User: The target is a disease resistance protein of the CC-NBS-LRR class family from Prunus dulcis.

Target sequence: MANLAKLEFAALDLSGDNYLSWVLDAKIHLRANGLGQTIVDENDASPEENAKAMIFLRRHIHEALKSEYVVVDEPLVLWKALGERYDHQRTVTLPRARYE

Starting binder: DNEDLKEEVIELLKRSGSEYFEFFYNLLRELEEEIAKFFPPGSPERREYLRQLYRIFIRRVRNLS

This is the structural model for those sequences.
């Protein structure tokens, strides 16, 4: 699993155009570090595990998103907030797939 | 097409070695199921999102060597 930590993990763009790739990358990195449960409902993650997951997630989102969610300290809460922000755009993001 | 892209993902995973195959294959299946929750079978949205998923996986798995 050590080689998985070297895989790319680009920051989530403010537009959400890279949301699907960001979700994949976040899941890869969290699972590779034993933190996969931190973004799953009703998990038993310790405070230390949640803090580590927050560091990974905050490091890989746009700086404006960091500012907007600065008071969020649970990875599951951040994960759900970003999902609500960007998941419902799936049907509207298809026309914005230029440059891909 | 998506069938060709999925076959490429599987072939690349086979080349990456057994230590990565189950990890990525299980993750691929999970994300396919997540996409299916939001889009009906046969919809153009589901087809486009699956295409993007497979292209992202191809890029990631190629970097495992």
């Amino acid at each position: 699993m050590a080689n998985l930590a070297k895989l790319e993990f680009a920051a989530l763009d403010l537009s959400g155009d890279n949301y699907l790739s960001w979700v994949l990358d976040a899941k890869i990195h969290l699972r590779a570090n034993g933190l996969g449960q931190t973004i799953v409902d009703e998990n038993d993650a310790s405070p230390e595990e949640n803090a580590k997951a927050m560091i990974f997630l905050r490091r890989h989102i746009h700086e404006a998103l960091k500012s907007e969610y600065v008071v969020v300290d649970e990875p599951l809460v951040l994960w759900k907030a970003l999902g609500e922000r960007y998941d419902h755009q799936r049907t509207v993001t298809l026309p914005r797939a230029r440059y891909e | 097409d998506n069938e060709d892209l999925k076959e490429e993902v599987i072939e690349l995973l086979k080349r990456s070695g057994s230590e990565y195959f189950e990890f990525f294959y299980n993750l691929l299946r999970e994300l396919e199921e997540e996409i299916a929750k939001f889009f009906p079978p046969g919809s153009p949205e589901r087809r486009e999102y699956l295409r993007q998923l497979y292209r992202i996986f191809i890029r990631r798995v190629r970097n495992l060597s």

Expert: All structures and binding outcomes here are computer predictions rather than measurements.

User: How does predicted affinity change with Tyr20Trp and Leu31Asn in the binder?

Expert: Predicted affinity falls sharply, so the starting design remains the current lead. In that design, Tyr20 rests against the target's Leu4, and Leu31 against its Leu24 and Lys27. The mutant cannot be placed reliably, so its contacts are unknown. Tryptophan may be too bulky, or asparagine too polar for that greasy surface.

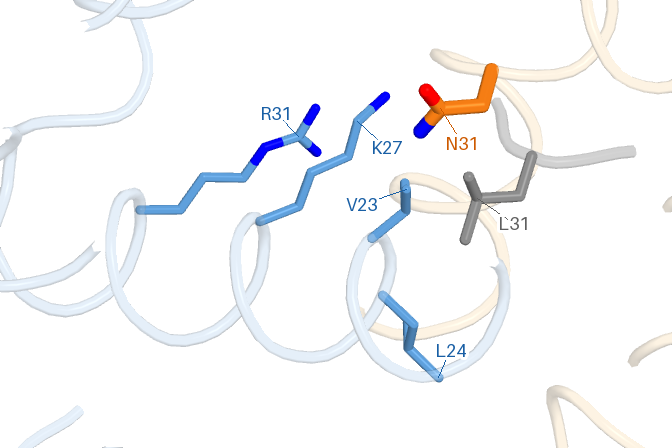
Leu31Asn, laid onto the earlier design's pose, near target Leu24 and Lys27, with the old side chain gray, the new one orange and target residues blue. The close-ups each come from a single predicted structure, whose polar contacts are dashed; some don't hold up in repeat predictions, and the text doesn't count them.

User: Evaluate Leu31Ile with Phe57Leu: better binder, worse or equivalent?

Expert: A better binder in the prediction, and it becomes the current lead. Both new side chains keep hydrophobic contact with target Leu24, though position 31 lets go of target Lys27. Binder Tyr20 also gains a hydrogen bond to the backbone of target Ala2. The pair may fit around Leu24 more comfortably, but neither replacement can be credited alone.

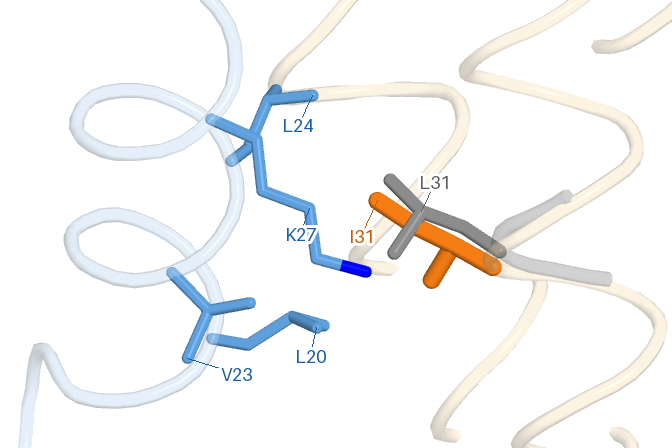
Leu31Ile beside target Leu24 and Lys27.

User: Ile31Met and Asn63Ala: good idea or bad idea for binding?

Expert: Good idea, as predicted affinity rises, and both are carried forward. Position 31, in the binder's second helix, trades target Leu24 for Val23 and Lys27, which a long, flexible methionine may reach more easily. Position 63 only grazes the target either way. Elsewhere, binder Glu19 gains a hydrogen bond to the backbone of target Met1, while those to target Ala2 and Ser21 disappear.

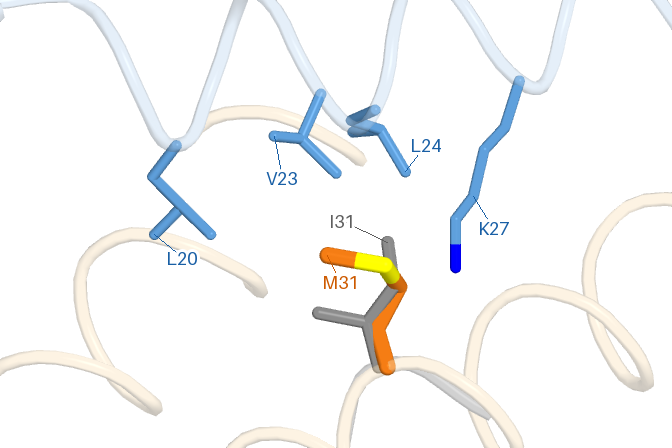
Ile31Met with target Val23, Leu24 and Lys27.

User: Is the mutant with Tyr20Phe, Ile56Phe and Ala63Val predicted to bind more tightly than the current lead?

Expert: No, predicted binding is weaker. Phe20 keeps tyrosine's contacts, and Val63 settles against target Leu7. In the third helix, Phe56 leaves target Leu20 and reaches Asp25 and Ile28. Meanwhile, binder Leu57 loses target Leu24, and the salt bridge from binder Glu34 to target Lys27 breaks. The larger ring may be displacing its neighbors.

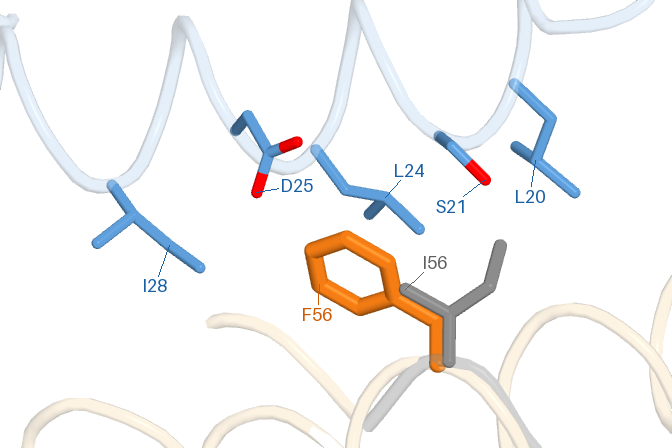
Ile56Phe among target Leu20, Leu24, Asp25 and Ile28.

User: Classify predicted binding with Glu45Gly and Tyr49Gln as increased, decreased or unchanged.

Expert: Essentially unchanged, so neither is kept. Position 45 has no lasting target contact before or after. Tyr49 lies against the target's Arg90 and Pro95, and glutamine retains only Arg90, which suggests the ring is dispensable.

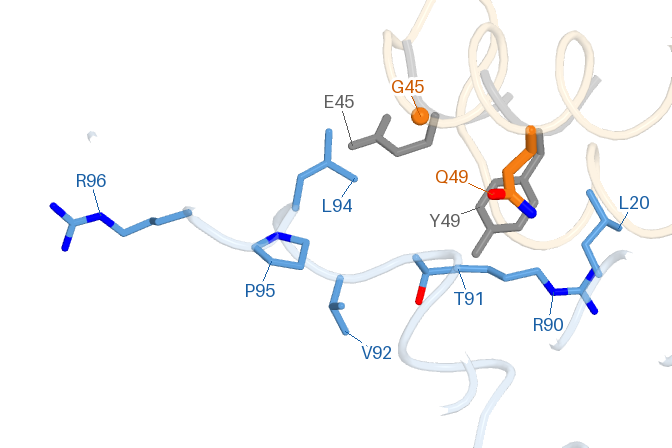
Tyr49Gln and Glu45Gly with target Arg90 and Pro95.

User: Describe the change in predicted affinity from Met31Lys and Glu48Lys.

Expert: Predicted affinity drops steeply. Lys31 gives up methionine's contacts with target Val23 and Lys27 and touches Leu20 instead, while binder Leu57 loses target Leu24. Position 48 stays clear of the target. A likely cause is the positive charge placed on a hydrophobic patch near the target's own Lys27, though the charge reversal at 48 could contribute.

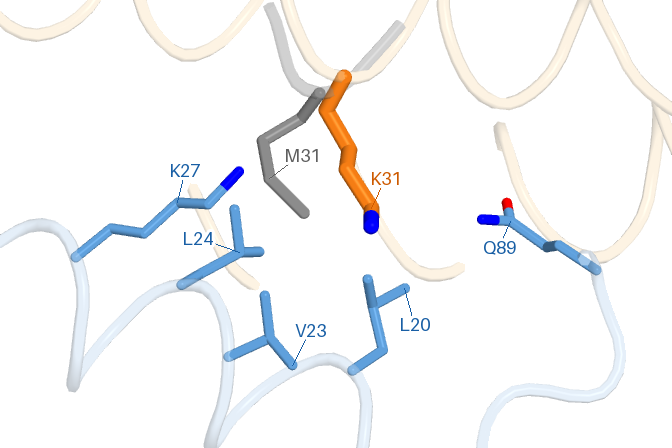
Met31Lys with target Leu20, Val23 and Lys27.

User: Do Phe24Met, Glu30Arg and Tyr49Trp make a better, worse or equivalent binder?

Expert: A much worse binder, by prediction. Met24 keeps target Ile28 but loses the Leu4 contact that phenylalanine makes. Glu30 forms salt bridges with target Lys27 and Arg31, and arginine forfeits both, presumably repelled by like charges. Trp49 shifts from target Arg90 and Pro95 to Leu20. Any of these could share the blame.

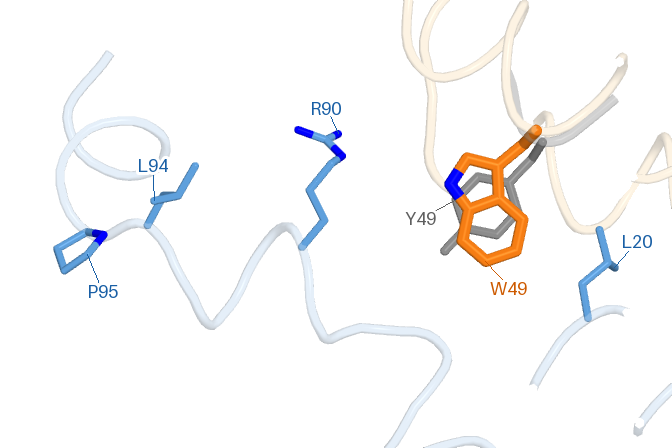
Tyr49Trp with target Leu20, Arg90 and Pro95.

User: Are Glu19Phe and Leu27Tyr a good idea or a bad one?

Expert: A bad one: predicted binding plunges, and no dependable bound arrangement emerges. In the current lead, Glu19 hydrogen-bonds to the backbone of target Met1, which phenylalanine's side chain cannot do. Binder Leu27 nestles among target Leu24, Lys27 and Ile28, where tyrosine may not fit.

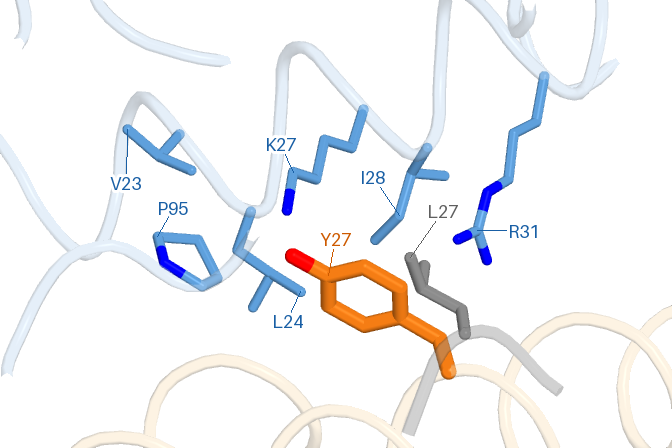
Leu27Tyr with target Leu24, Lys27 and Ile28.

User: Do Glu19Ala, Tyr20Ser and Ala63Asn give tighter predicted binding than the current lead?

Expert: No, it is expected to be weaker. Ala19 still touches target Met1 but loses the hydrogen bond. Tyr20 covers target Met1 and Leu4, whereas little Ser20 merely brushes Met1 and Ala2. Asn63 remains marginal, and binder Leu64 loses target Asn3. A looser grip on the start of the target chain plausibly explains the decline.

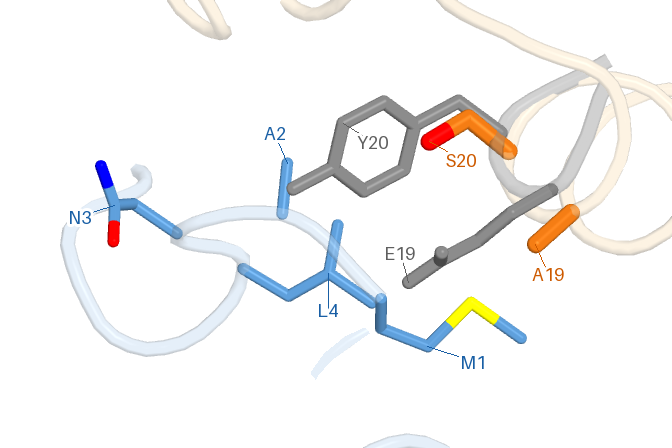
Tyr20Ser and Glu19Ala beside target Met1, Ala2 and Leu4.

User: With Phe38Lys, Tyr49Gln and Ile56Leu, is predicted binding increased, decreased or unchanged?

Expert: Increased, and this mutant becomes the current lead. Phe38 only skims the target, but Lys38 forms a salt bridge with its Asp87. Leu56 keeps isoleucine's contacts with target Leu20, Ser21 and Leu24, while Gln49 leaves target Arg90 and Pro95 and just grazes Leu20. Binder Met31 regains target Leu24, and binder Arg60 hydrogen-bonds to target Ser21. The new charge pair is an appealing explanation, but it is not tested alone.

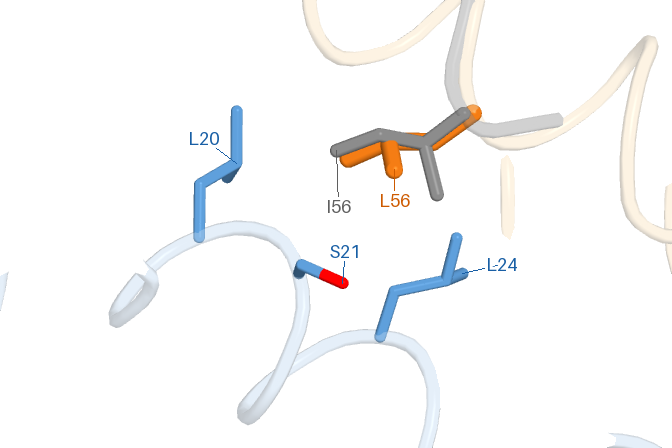
Ile56Leu against target Leu20, Ser21 and Leu24.

User: What happens to predicted affinity with Glu48Gln and Leu56Lys?

Expert: Predicted affinity falls a long way. Position 48 still makes no stable contact. Lys56 gains a hydrogen bond to target Ser21 and a salt bridge to Asp25, but loses Leu20. Binder Arg60 also loses its salt bridge to target Glu8 and its hydrogen bond to Ser21. Lysine seems to compete with that arginine, so the new polar contacts may cost more than they bring.

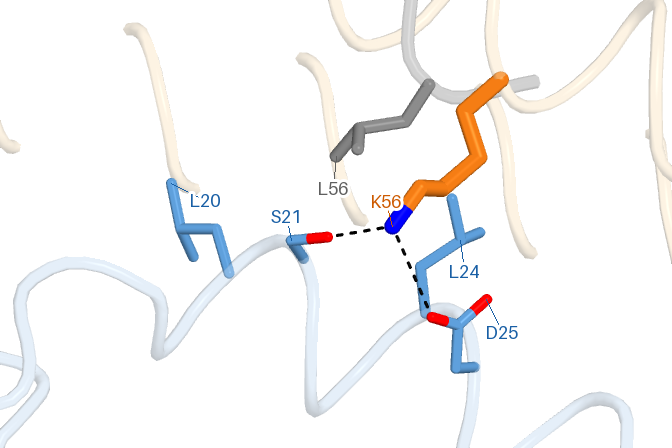
Leu56Lys with target Leu20, Ser21, Leu24 and Asp25.

User: Evaluate Gln49Lys with Arg60Leu: better, worse or equivalent?

Expert: A worse binder in the model. Arg60 forms salt bridges with target Glu8 and Asp25 and a hydrogen bond with Ser21, and leucine exchanges them all for contact with Leu24. Lys49 brings a positive charge close to target Arg90. Both changes look electrostatically unfavorable.

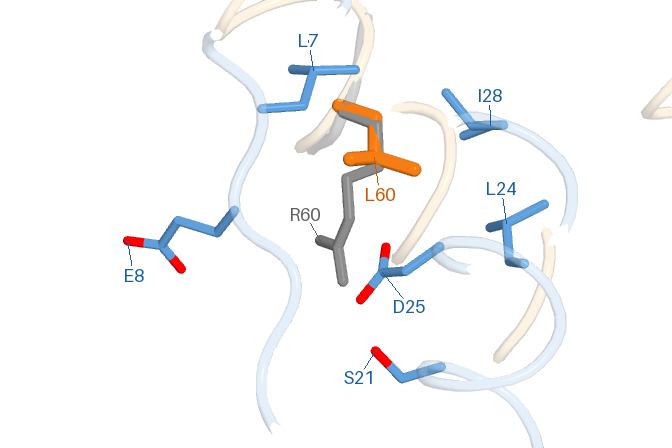
Arg60Leu with target Glu8, Ser21, Leu24 and Asp25.

User: Phe23Leu, Lys38His and Leu57Trp: good or bad for binding?

Expert: Bad, with a large predicted drop and no trustworthy placement on the target. In the current lead, Phe23 spans target Leu4, Ile28 and Arg31, Lys38 pairs with target Asp87, and Leu57 touches target Leu24. Leucine could underfill the first site, mostly neutral histidine could weaken the charge pair, and tryptophan could crowd the last site.

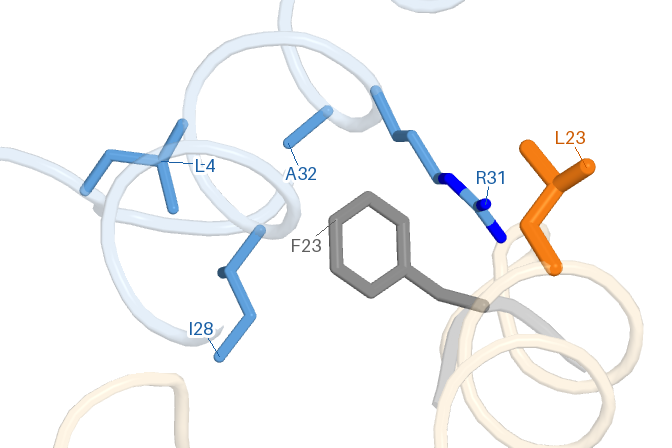
Phe23Leu with target Leu4, Ile28 and Arg31.

User: Is the Glu30Asp and Glu45Tyr mutant expected to bind more tightly than the current lead?

Expert: No, predicted binding is about the same, and neither is kept. The shorter Asp30 holds the salt bridge to target Arg31 but loses the one to Lys27. Tyr45 finds target Val92, where glutamate has no steady partner. These effects may cancel, or both may be small.

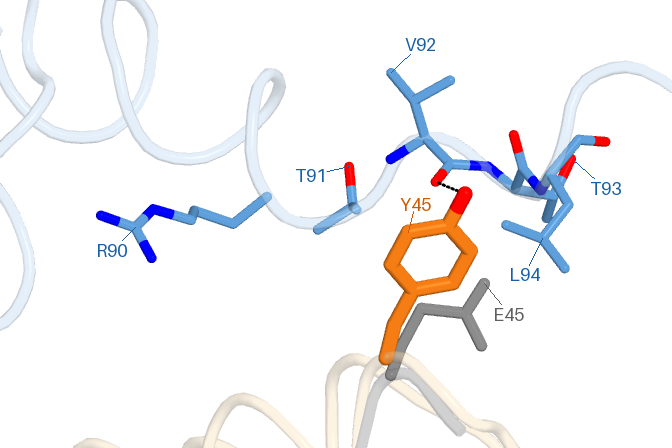
Glu45Tyr beside target Val92.

User: Classify the predicted effect of Phe23Ser and Gln49Met on binding.

Expert: Decreased. Ser23 loses the ring's contacts with target Leu4 and Ile28 and hardly reaches Arg31. Met49 sits more fully against target Leu20 than glutamine does, but binder Met31 loses target Lys27 and binder Leu56 loses target Leu24. Removing the large ring probably leaves a gap in the hydrophobic interface.

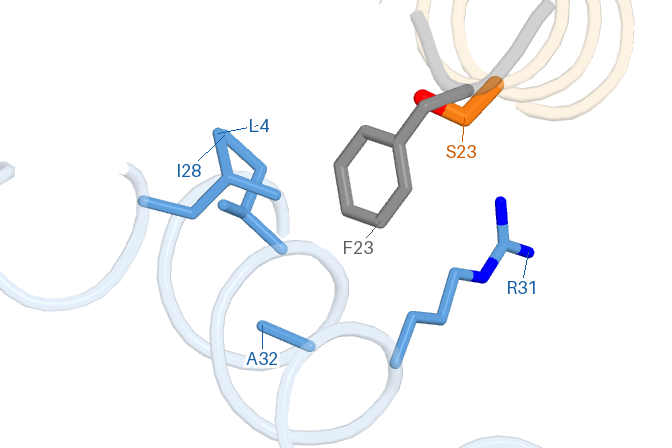
Phe23Ser with target Leu4, Ile28 and Arg31.

User: Describe how Phe24Tyr and Glu34Thr change predicted affinity.

Expert: Predicted affinity falls heavily. Tyr24 keeps the contacts with target Leu4 and Ile28, but Thr34 loses glutamate's salt bridge to target Lys27. Binder Leu56 also loses target Leu24, and binder Arg60 loses target Glu8. The missing charge, a hydroxyl forced into nonpolar surroundings, or both could be responsible.

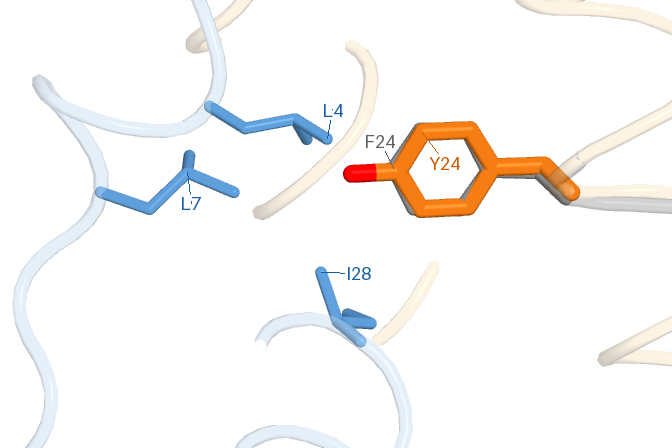
Phe24Tyr with target Leu4, Leu7 and Ile28.

User: Do Glu45Gly and Gln49Met make a better, worse or equivalent binder?

Expert: Equivalent in the prediction, so the current lead stays. Met49 again leans on target Leu20, while Gly45 grazes target Val92 and binder Glu48 gains contact with it. These additions bring no apparent benefit. Since Gln49Met is tolerated here, Phe23Ser is the likelier cause of the earlier decline.

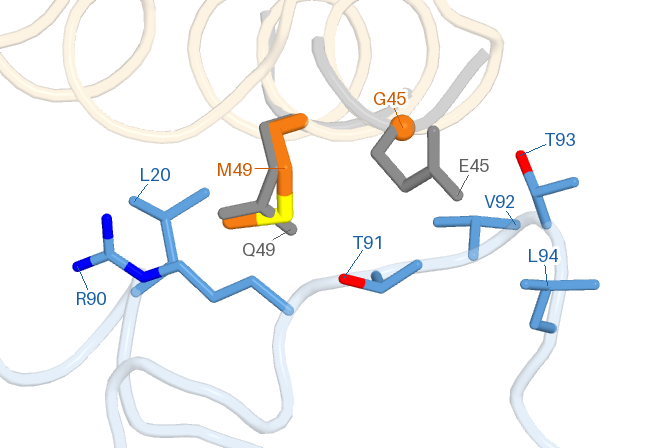
Gln49Met and Glu45Gly with target Leu20 and Val92.

User: Which design is best overall, and what does this target want from a binder?

Expert: The best design carries Leu31Met, Phe38Lys, Tyr49Gln, Ile56Leu, Phe57Leu and Asn63Ala. It is predicted to bind far better than the start, with a confidently modelled interface.

Final binder: DNEDLKEEVIELLKRSGSEYFEFFYNLLREMEEEIAKKFPPGSPERREQLRQLYRLLIRRVRALS

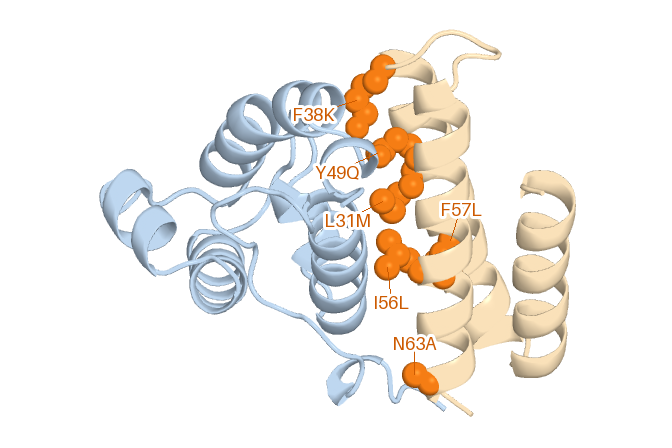
The whole final complex, with the target pale blue, the binder pale orange and side chains that differ from the start as orange spheres.

The predictions favor a hydrophobic center bordered by complementary charges, though replacements come in groups, so individual roles are inferred. Aromatic Tyr20, Phe23 and Phe24 on the binder cover target Leu4, with the phenylalanines also reaching Ile28. Medium-sized nonpolar side chains suit the area around target Leu24, supplied by binder Leu27, Met31, Leu56 and Leu57, while binder Leu64 meets target Leu4 and Leu7.

Around that center, the predictions favor acidic binder residues at 30 and 34, facing target Lys27 and, for 30, Arg31. They also favor Lys38 opposite target Asp87, and Arg60 between target Glu8 and Asp25. Binder positions 45 and 49 are more forgiving, and extra contacts there bring no clear predicted gain.

The changes to avoid are those seen in mutants with weaker predicted binding: polar or charged residues at binder positions 31 and 56, serine at 20 or 23, and replacing Phe24. The same goes for bulky rings at 27, 56 or 57, removing the charge at 34 or 60, and putting positive charge at 30 or 49, beside the target's own basic residues.